Shaping a minibinder against a RovC-like DNA binding domain

The binder covers a largely hydrophobic surface formed by target helices, bordered by charged side chains and a loop rich in arginine and proline. The target is a bacterial T6SS transcription factor RovC-like DNA binding domain-containing protein.

Target sequence: MVRRPRPSPDPNIIACAPDVPELTDYDYTLFICYVRLLDAEKEGADWREVAKIVLKADPDRDFVYAKRCYDTHLARAHWMTKHGYRHLLREADDEW

Starting minibinder, 63 residues: PEEPLSYEEQLLEMAFLFIRNHIRQEGMPESLLESFERKLQYKSPREALKELLKEVDEWEKAQ

Computed backbone of the complex, before any changes:
Amino acid sequence: MVRRPRPSPDPNIIACAPDVPELTDYDYTLFICYVRLLDAEKEGADWREVAKIVLKADPDRDFVYAKRCYDTHLARAHWMTKHGYRHLLREADDEW
Amino acid sequence: PEEPLSYEEQLLEMAFLFIRNHIRQEGMPESLLESFERKLQYKSPREALKELLKEVDEWEKAQ
Repeated sequence: MVRRPRPSPDPNIIACAPDVPELTDYDYTLFICYVRLLDAEKEGADWREVAKIVLKADPDRDFVYAKRCYDTHLARAHWMTKHGYRHLLREADDEW
Repeated sequence: PEEPLSYEEQLLEMAFLFIRNHIRQEGMPESLLESFERKLQYKSPREALKELLKEVDEWEKAQ
């Protein structure tokens, strides 16, 4: 069984974040970005600037893509704070 | 230059950052985080995080 990927400070980012009740390999690569999204939201940062900088999704180039990318990844980041970290710690017990 | 973290250390750090966000978003007492930091002086990060999770769950039930 192959271990999950490491968190990456510069991951490959897809248009829509996962919307499933389990952690995915994609989520592992995105953990750092999820935290950056949460920090930026707490500071009141403009979602357009955050999408451009954190997600490499420039709303001036493609508004619909950038908005969907931002909304789905931010929603996933919140799922991480509510549920995902429990799954992460459970996997740590089983796999580490 | 930062020292590289092991795979386990990276994942435990990420878990901590998510649970800290949860604690702060819900307005839970900062004493939960203070207790966690104190436990790190004599317990592994994995054990301290598991205890922090248990305390968070208990706080939520006591609402």

Every structure and every effect on binding described here comes from computation, with nothing measured in a laboratory. Each round makes one or more swaps in the parent sequence, meaning the best design so far. Swaps always refer to binder positions.

Problem 1. What do L11V and R24M, both in helix 1, do together?

Solution. The rank hardly moves, so the parent sequence stays. Binder Val11 keeps leucine's contacts with target Tyr28 and Leu88 and trades Pro7 for Trp96, suggesting that a smaller hydrophobic residue can serve. Position 24 only grazes target Lys42 either way.

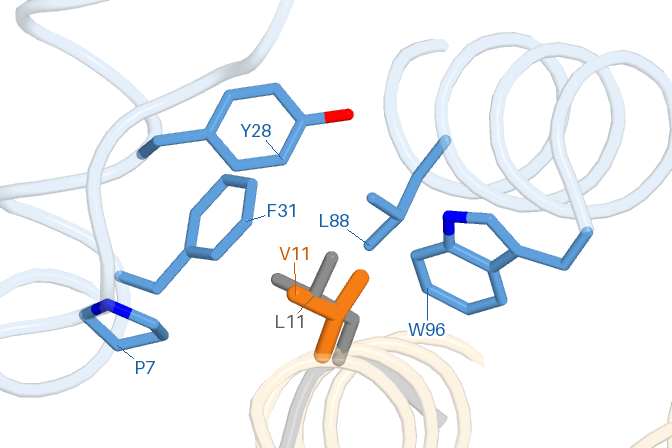
L11V near target Pro7, Tyr28, Phe31, Leu88 and Trp96, with the old side chain gray, the new one orange and target residues blue. Throughout, dashed lines are the polar contacts of just the one model drawn; the text follows the consensus of the predictions, so the two can differ.

Problem 2. How does Q10M in helix 1 fare with Y42K in helix 2?

Solution. This is a far poorer predicted binder and is discarded. Binder Met10 rests against target Arg6 and Pro7 but loses glutamine's hydrogen bond to Arg6. Position 42 has no lasting target contact before or after. This round alone cannot apportion the loss.

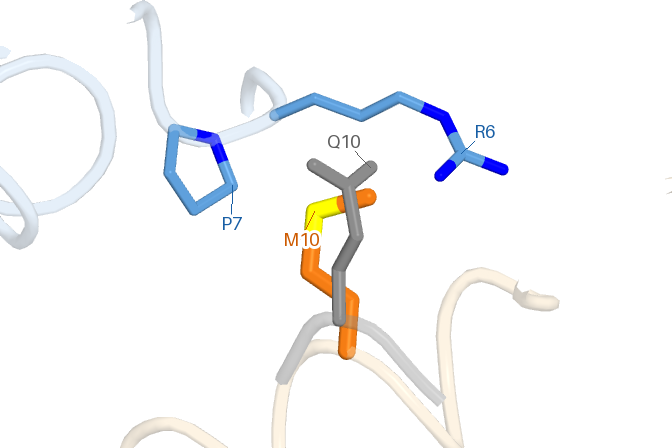
Q10M beside target Arg6 and Pro7.

Problem 3. Does E2M, in the binder's opening loop, matter?

Solution. Predicted affinity is about the same, and the swap is dropped. Neither glutamate nor methionine settles against the target here.

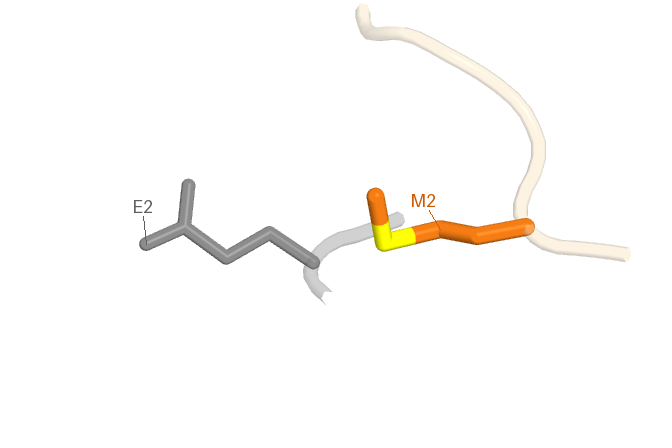
E2M, with the old binder overlaid on the new pose and no target residue near enough to draw.

Problem 4. What follows from I19L in helix 1?

Solution. The design ranks level with the parent sequence, which is retained. Both side chains lie against target Tyr85, and their similar size and hydrophobicity probably make them interchangeable.

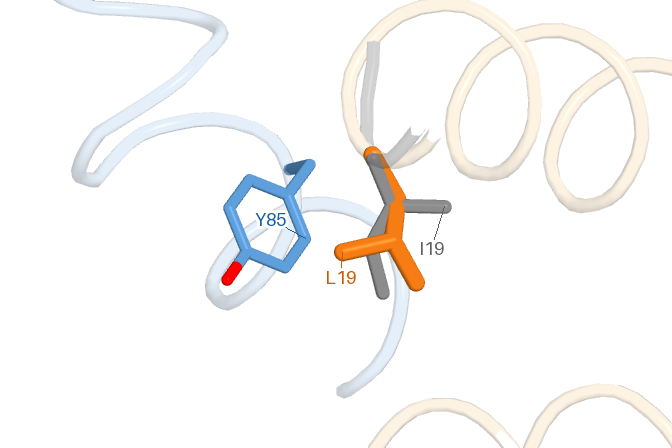
I19L beside target Tyr85.

Problem 5. What if Y7M, early in helix 1, accompanies I19L?

Solution. The pair is expected to enhance affinity, and both swaps enter the parent sequence. Binder Met7 keeps tyrosine's contacts with target Arg4 and Arg6, but gives up Arg3 and a hydrogen bond to the Arg4 backbone. Binder Leu19 still meets target Tyr85. Elsewhere, binder Gln25 gains a hydrogen bond to target Thr81, and binder Lys50 and Leu53 reach target Trp96.

Since I19L alone changes little, Y7M appears responsible, by itself or in combination. Flexible methionine may let the helix settle differently, though its own contacts do not explain the gain.

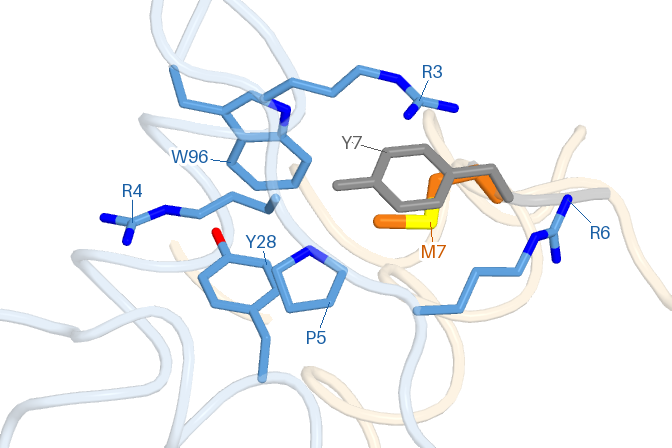
Y7M among target Arg3, Arg4, Pro5, Arg6, Tyr28 and Trp96.

Problem 6. How does the design respond to Q25I in helix 1?

Solution. Its rank is essentially unchanged, and glutamine stays. Isoleucine cannot make the side-chain hydrogen bond to target Thr81 and only brushes that residue, so the bond seems dispensable.

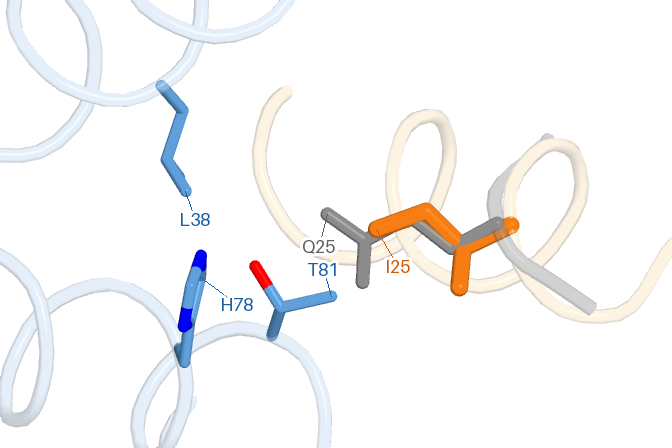
Q25I near target Leu38, His78 and Thr81.

Problem 7. What comes of K50R with L53V in helix 3?

Solution. Little change in affinity is expected, and neither swap is kept. Binder Lys50 pairs with target Glu95 and touches Trp96, whereas Arg50 forms a salt bridge with target Asp93. The shorter binder Val53 leaves target Trp96 and skims Tyr85, Arg86 and Leu89. One acidic partner may substitute for the other.

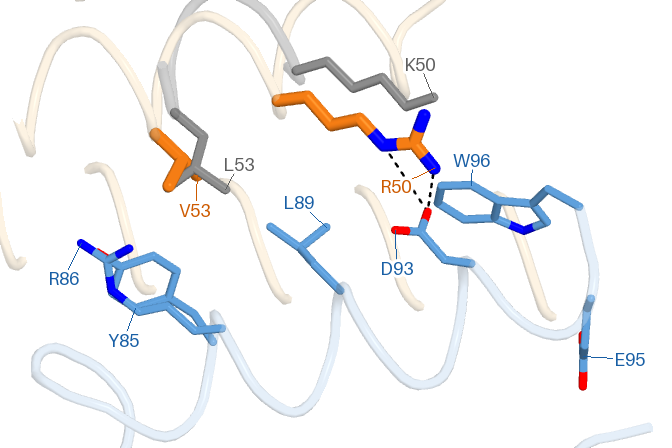
L53V and K50R with target Tyr85, Arg86, Leu89, Asp93, Glu95 and Trp96.

Problem 8. What happens when helix 1 takes Q10Y and F18I?

Solution. The design ranks far lower and is rejected. It cannot be placed reliably on the target, so its contacts are unknown. In the parent sequence, Gln10 hydrogen bonds to target Arg6, and Phe18 nestles among target Phe31, Tyr34, Val35, Leu38, Met80 and Thr81. Isoleucine may fill that pocket poorly, but the bulky tyrosine could also contribute.

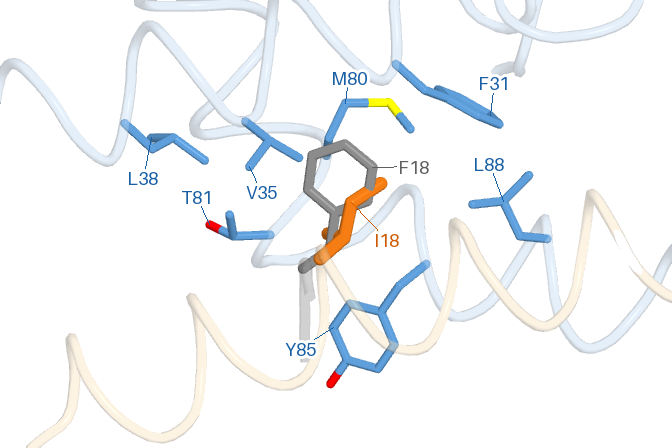
F18I amid target Phe31, Val35, Leu38, Met80, Thr81, Tyr85 and Leu88.

Problem 9. Where does L11V with A15K, both in helix 1, rank?

Solution. It ranks lower, so the parent sequence stands. Binder Leu11 touches target Pro7, Tyr28, Phe31, Leu88 and Ala92, of which valine keeps only Tyr28. Binder Lys15 takes alanine's place against target Leu88 and Leu89, bringing bulk and charge to a hydrophobic patch, while binder Phe18 loses target Leu38 and Thr81. Round 1 makes lysine the likelier cause, although neither swap is isolated.

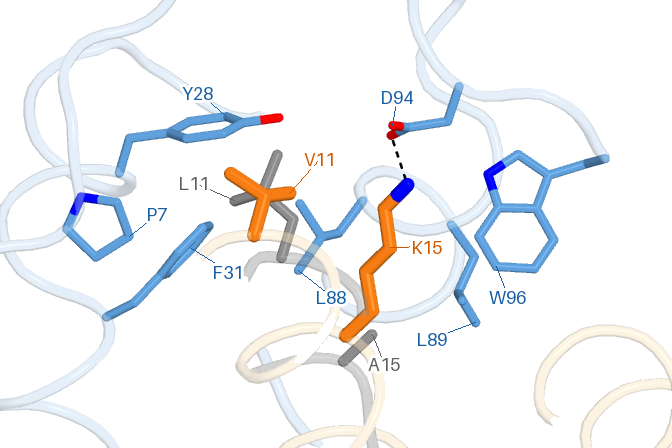
L11V and A15K near target Pro7, Tyr28, Phe31, Leu88 and Leu89.

Problem 10. What does the charge reversal E8R do in helix 1?

Solution. It gives a comparable predicted binder and is not adopted. Glutamate has no stable target partner, while arginine leans on target Trp96. An added contact need not raise the rank.

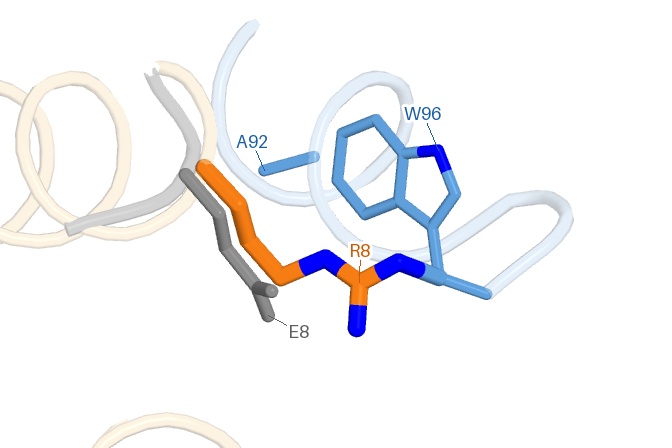
E8R near target Ala92 and Trp96.

Problem 11. How does Q10M fare alone?

Solution. Predicted affinity holds steady, and glutamine is retained. Methionine keeps the contact with target Pro7 and loses the hydrogen bond to Arg6. This points to Y42K, or the combination, behind the loss in round 2, perhaps through the binder's own fold, although the parent sequence has since changed.

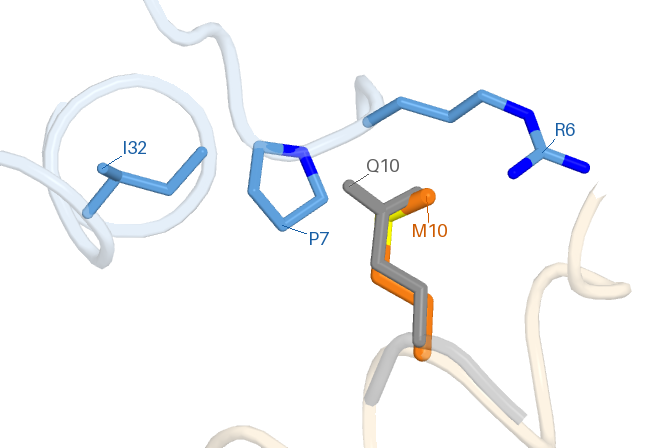
Q10M with target Arg6, Pro7 and Ile32.

Problem 12. What results from pairing the reversion L19I with L53V?

Solution. The variant ranks about the same and is set aside. Binder position 19 stays on target Tyr85, and position 53 shifts from target Trp96 to Tyr85. Both apparently accept these modest aliphatic changes.

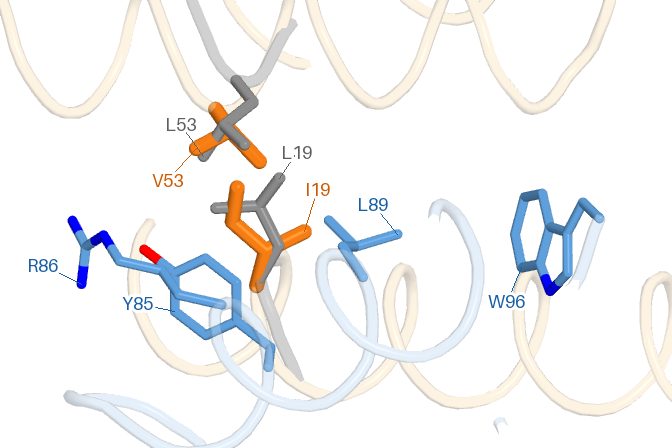
L53V and L19I near target Tyr85, Arg86, Leu89 and Trp96.

Problem 13. What is the effect of R46D in helix 3?

Solution. No real change in affinity is expected, and arginine stays. Its salt bridge with target Asp93 gives way to two neighboring negative charges. The contacts do not explain this tolerance, though water may screen the repulsion.

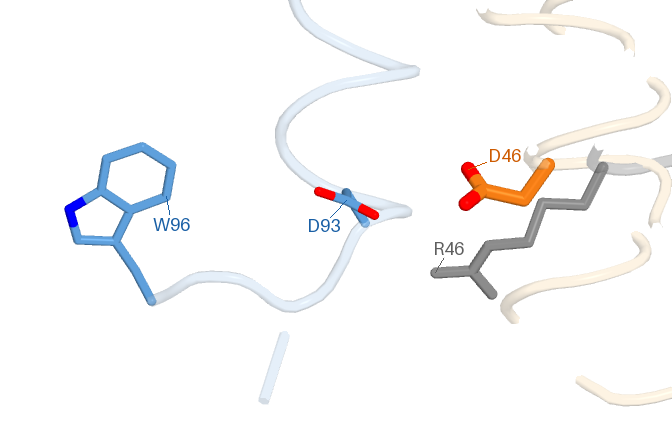
R46D beside target Asp93 and Trp96.

Problem 14. How do L19H and K50G perform together?

Solution. They are expected to reduce affinity sharply, and both are dropped. No dependable bound arrangement emerges. The swaps remove a leucine that lies on target Tyr85 and a lysine that meets target Glu95 and Trp96. Polar histidine may suit the first site poorly, and glycine may loosen helix 3, but their effects cannot be separated.

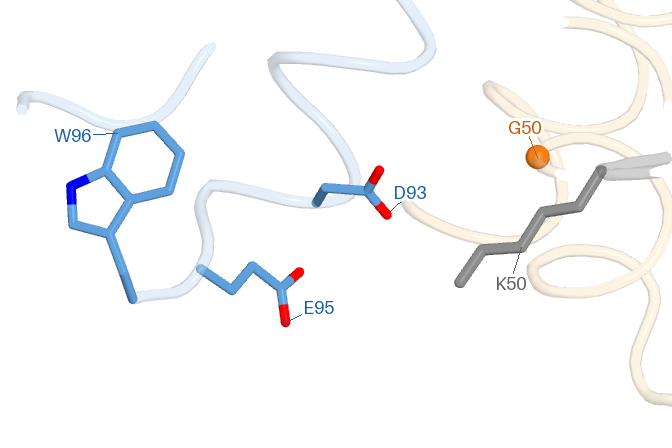
K50G near target Asp93, Glu95 and Trp96.

Problem 15. What does L19W do by itself?

Solution. It makes a much poorer predicted binder, so leucine remains. The variant's position on the target is uncertain. Because leucine and isoleucine both fit against target Tyr85, the large, rigid tryptophan ring probably lacks room.

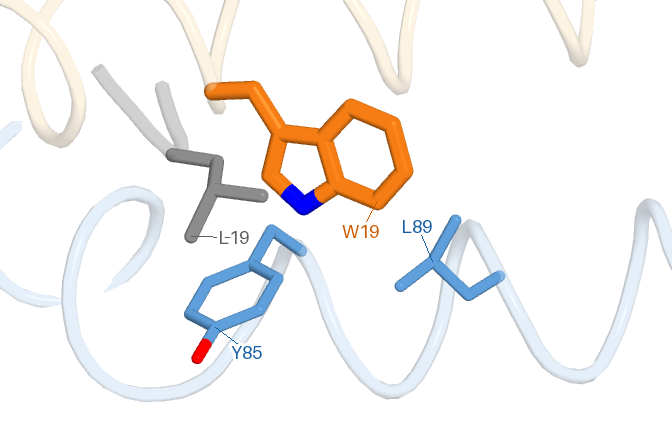
L19W beside target Tyr85 and Leu89.

Problem 16. How does Q25H compare with the parent sequence?

Solution. The two rank alike, and the swap is not carried forward. Histidine loses glutamine's hydrogen bond to target Thr81 and finds no lasting replacement. As in round 6, that bond appears to add little.

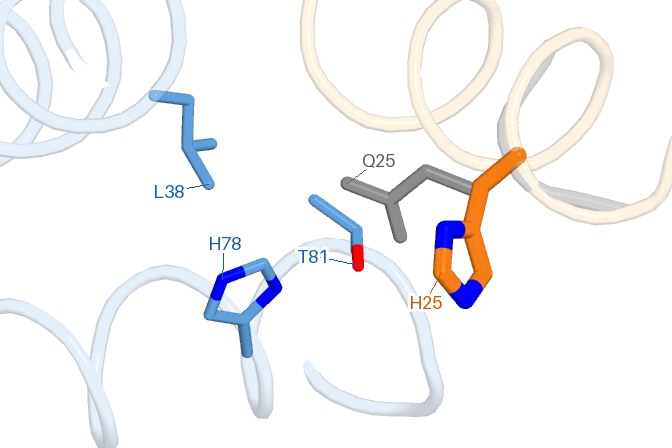
Q25H near target Leu38, His78 and Thr81.

Problem 17. What follows from N21H in helix 1?

Solution. The design ranks higher and becomes the parent sequence. Binder Asn21 lies against target Leu38 and Thr81. Histidine keeps Leu38 and reaches target Asp39, both touching it and forming a hydrogen bond. The ring probably suits this boundary by offering a flat face to leucine and a donor to aspartate. The gain comes even though binder Lys50 and Leu53 leave target Trp96.

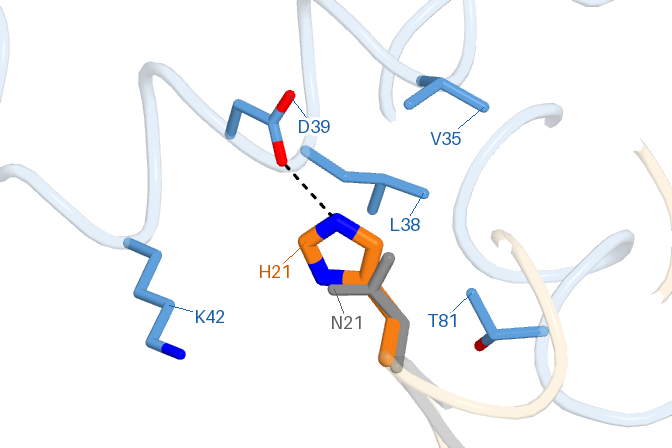
N21H among target Val35, Leu38, Asp39, Lys42 and Thr81.

The best design overall carries Y7M, I19L and N21H. It ranks far higher than the start, and its interface is predicted with confidence.

Final sequence: PEEPLSMEEQLLEMAFLFLRHHIRQEGMPESLLESFERKLQYKSPREALKELLKEVDEWEKAQ

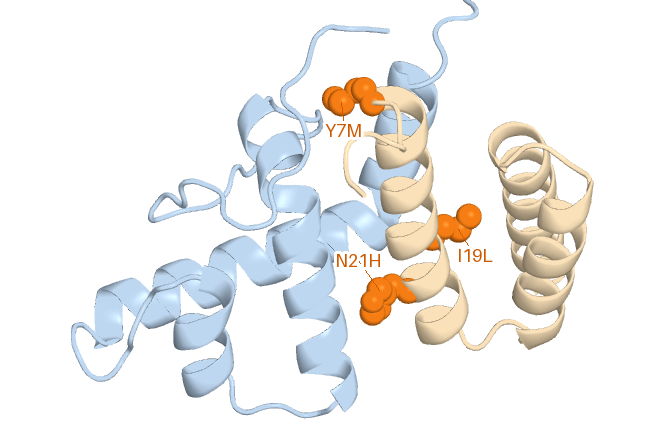
The whole final complex, with the target pale blue, the binder pale orange and side chains that differ from the start as orange spheres.

For this target, the predictions favor a hydrophobic face on binder helix 1. Binder Phe18 occupies the pocket around target Phe31, Val35 and Met80, while binder Leu11 and Ala15 cover the patch around target Leu88. Binder Met14 and Leu17 extend this face but are untested. An aromatic residue at 18 and a small one at 15 look prudent, though that evidence comes from paired swaps. Position 19 favors leucine or isoleucine against target Tyr85.

Flanking this core, the predictions favor binder Met7 against the target's arginine-rich loop and binder His21 beside target Asp39. The hydrogen bonds of binder Gln10 and Gln25 and the salt bridge of binder Arg46 each appear dispensable. The clearest thing to avoid is tryptophan at 19, and the pairs Q10M with Y42K, Q10Y with F18I, L11V with A15K, and L19H with K50G are also expected to reduce affinity.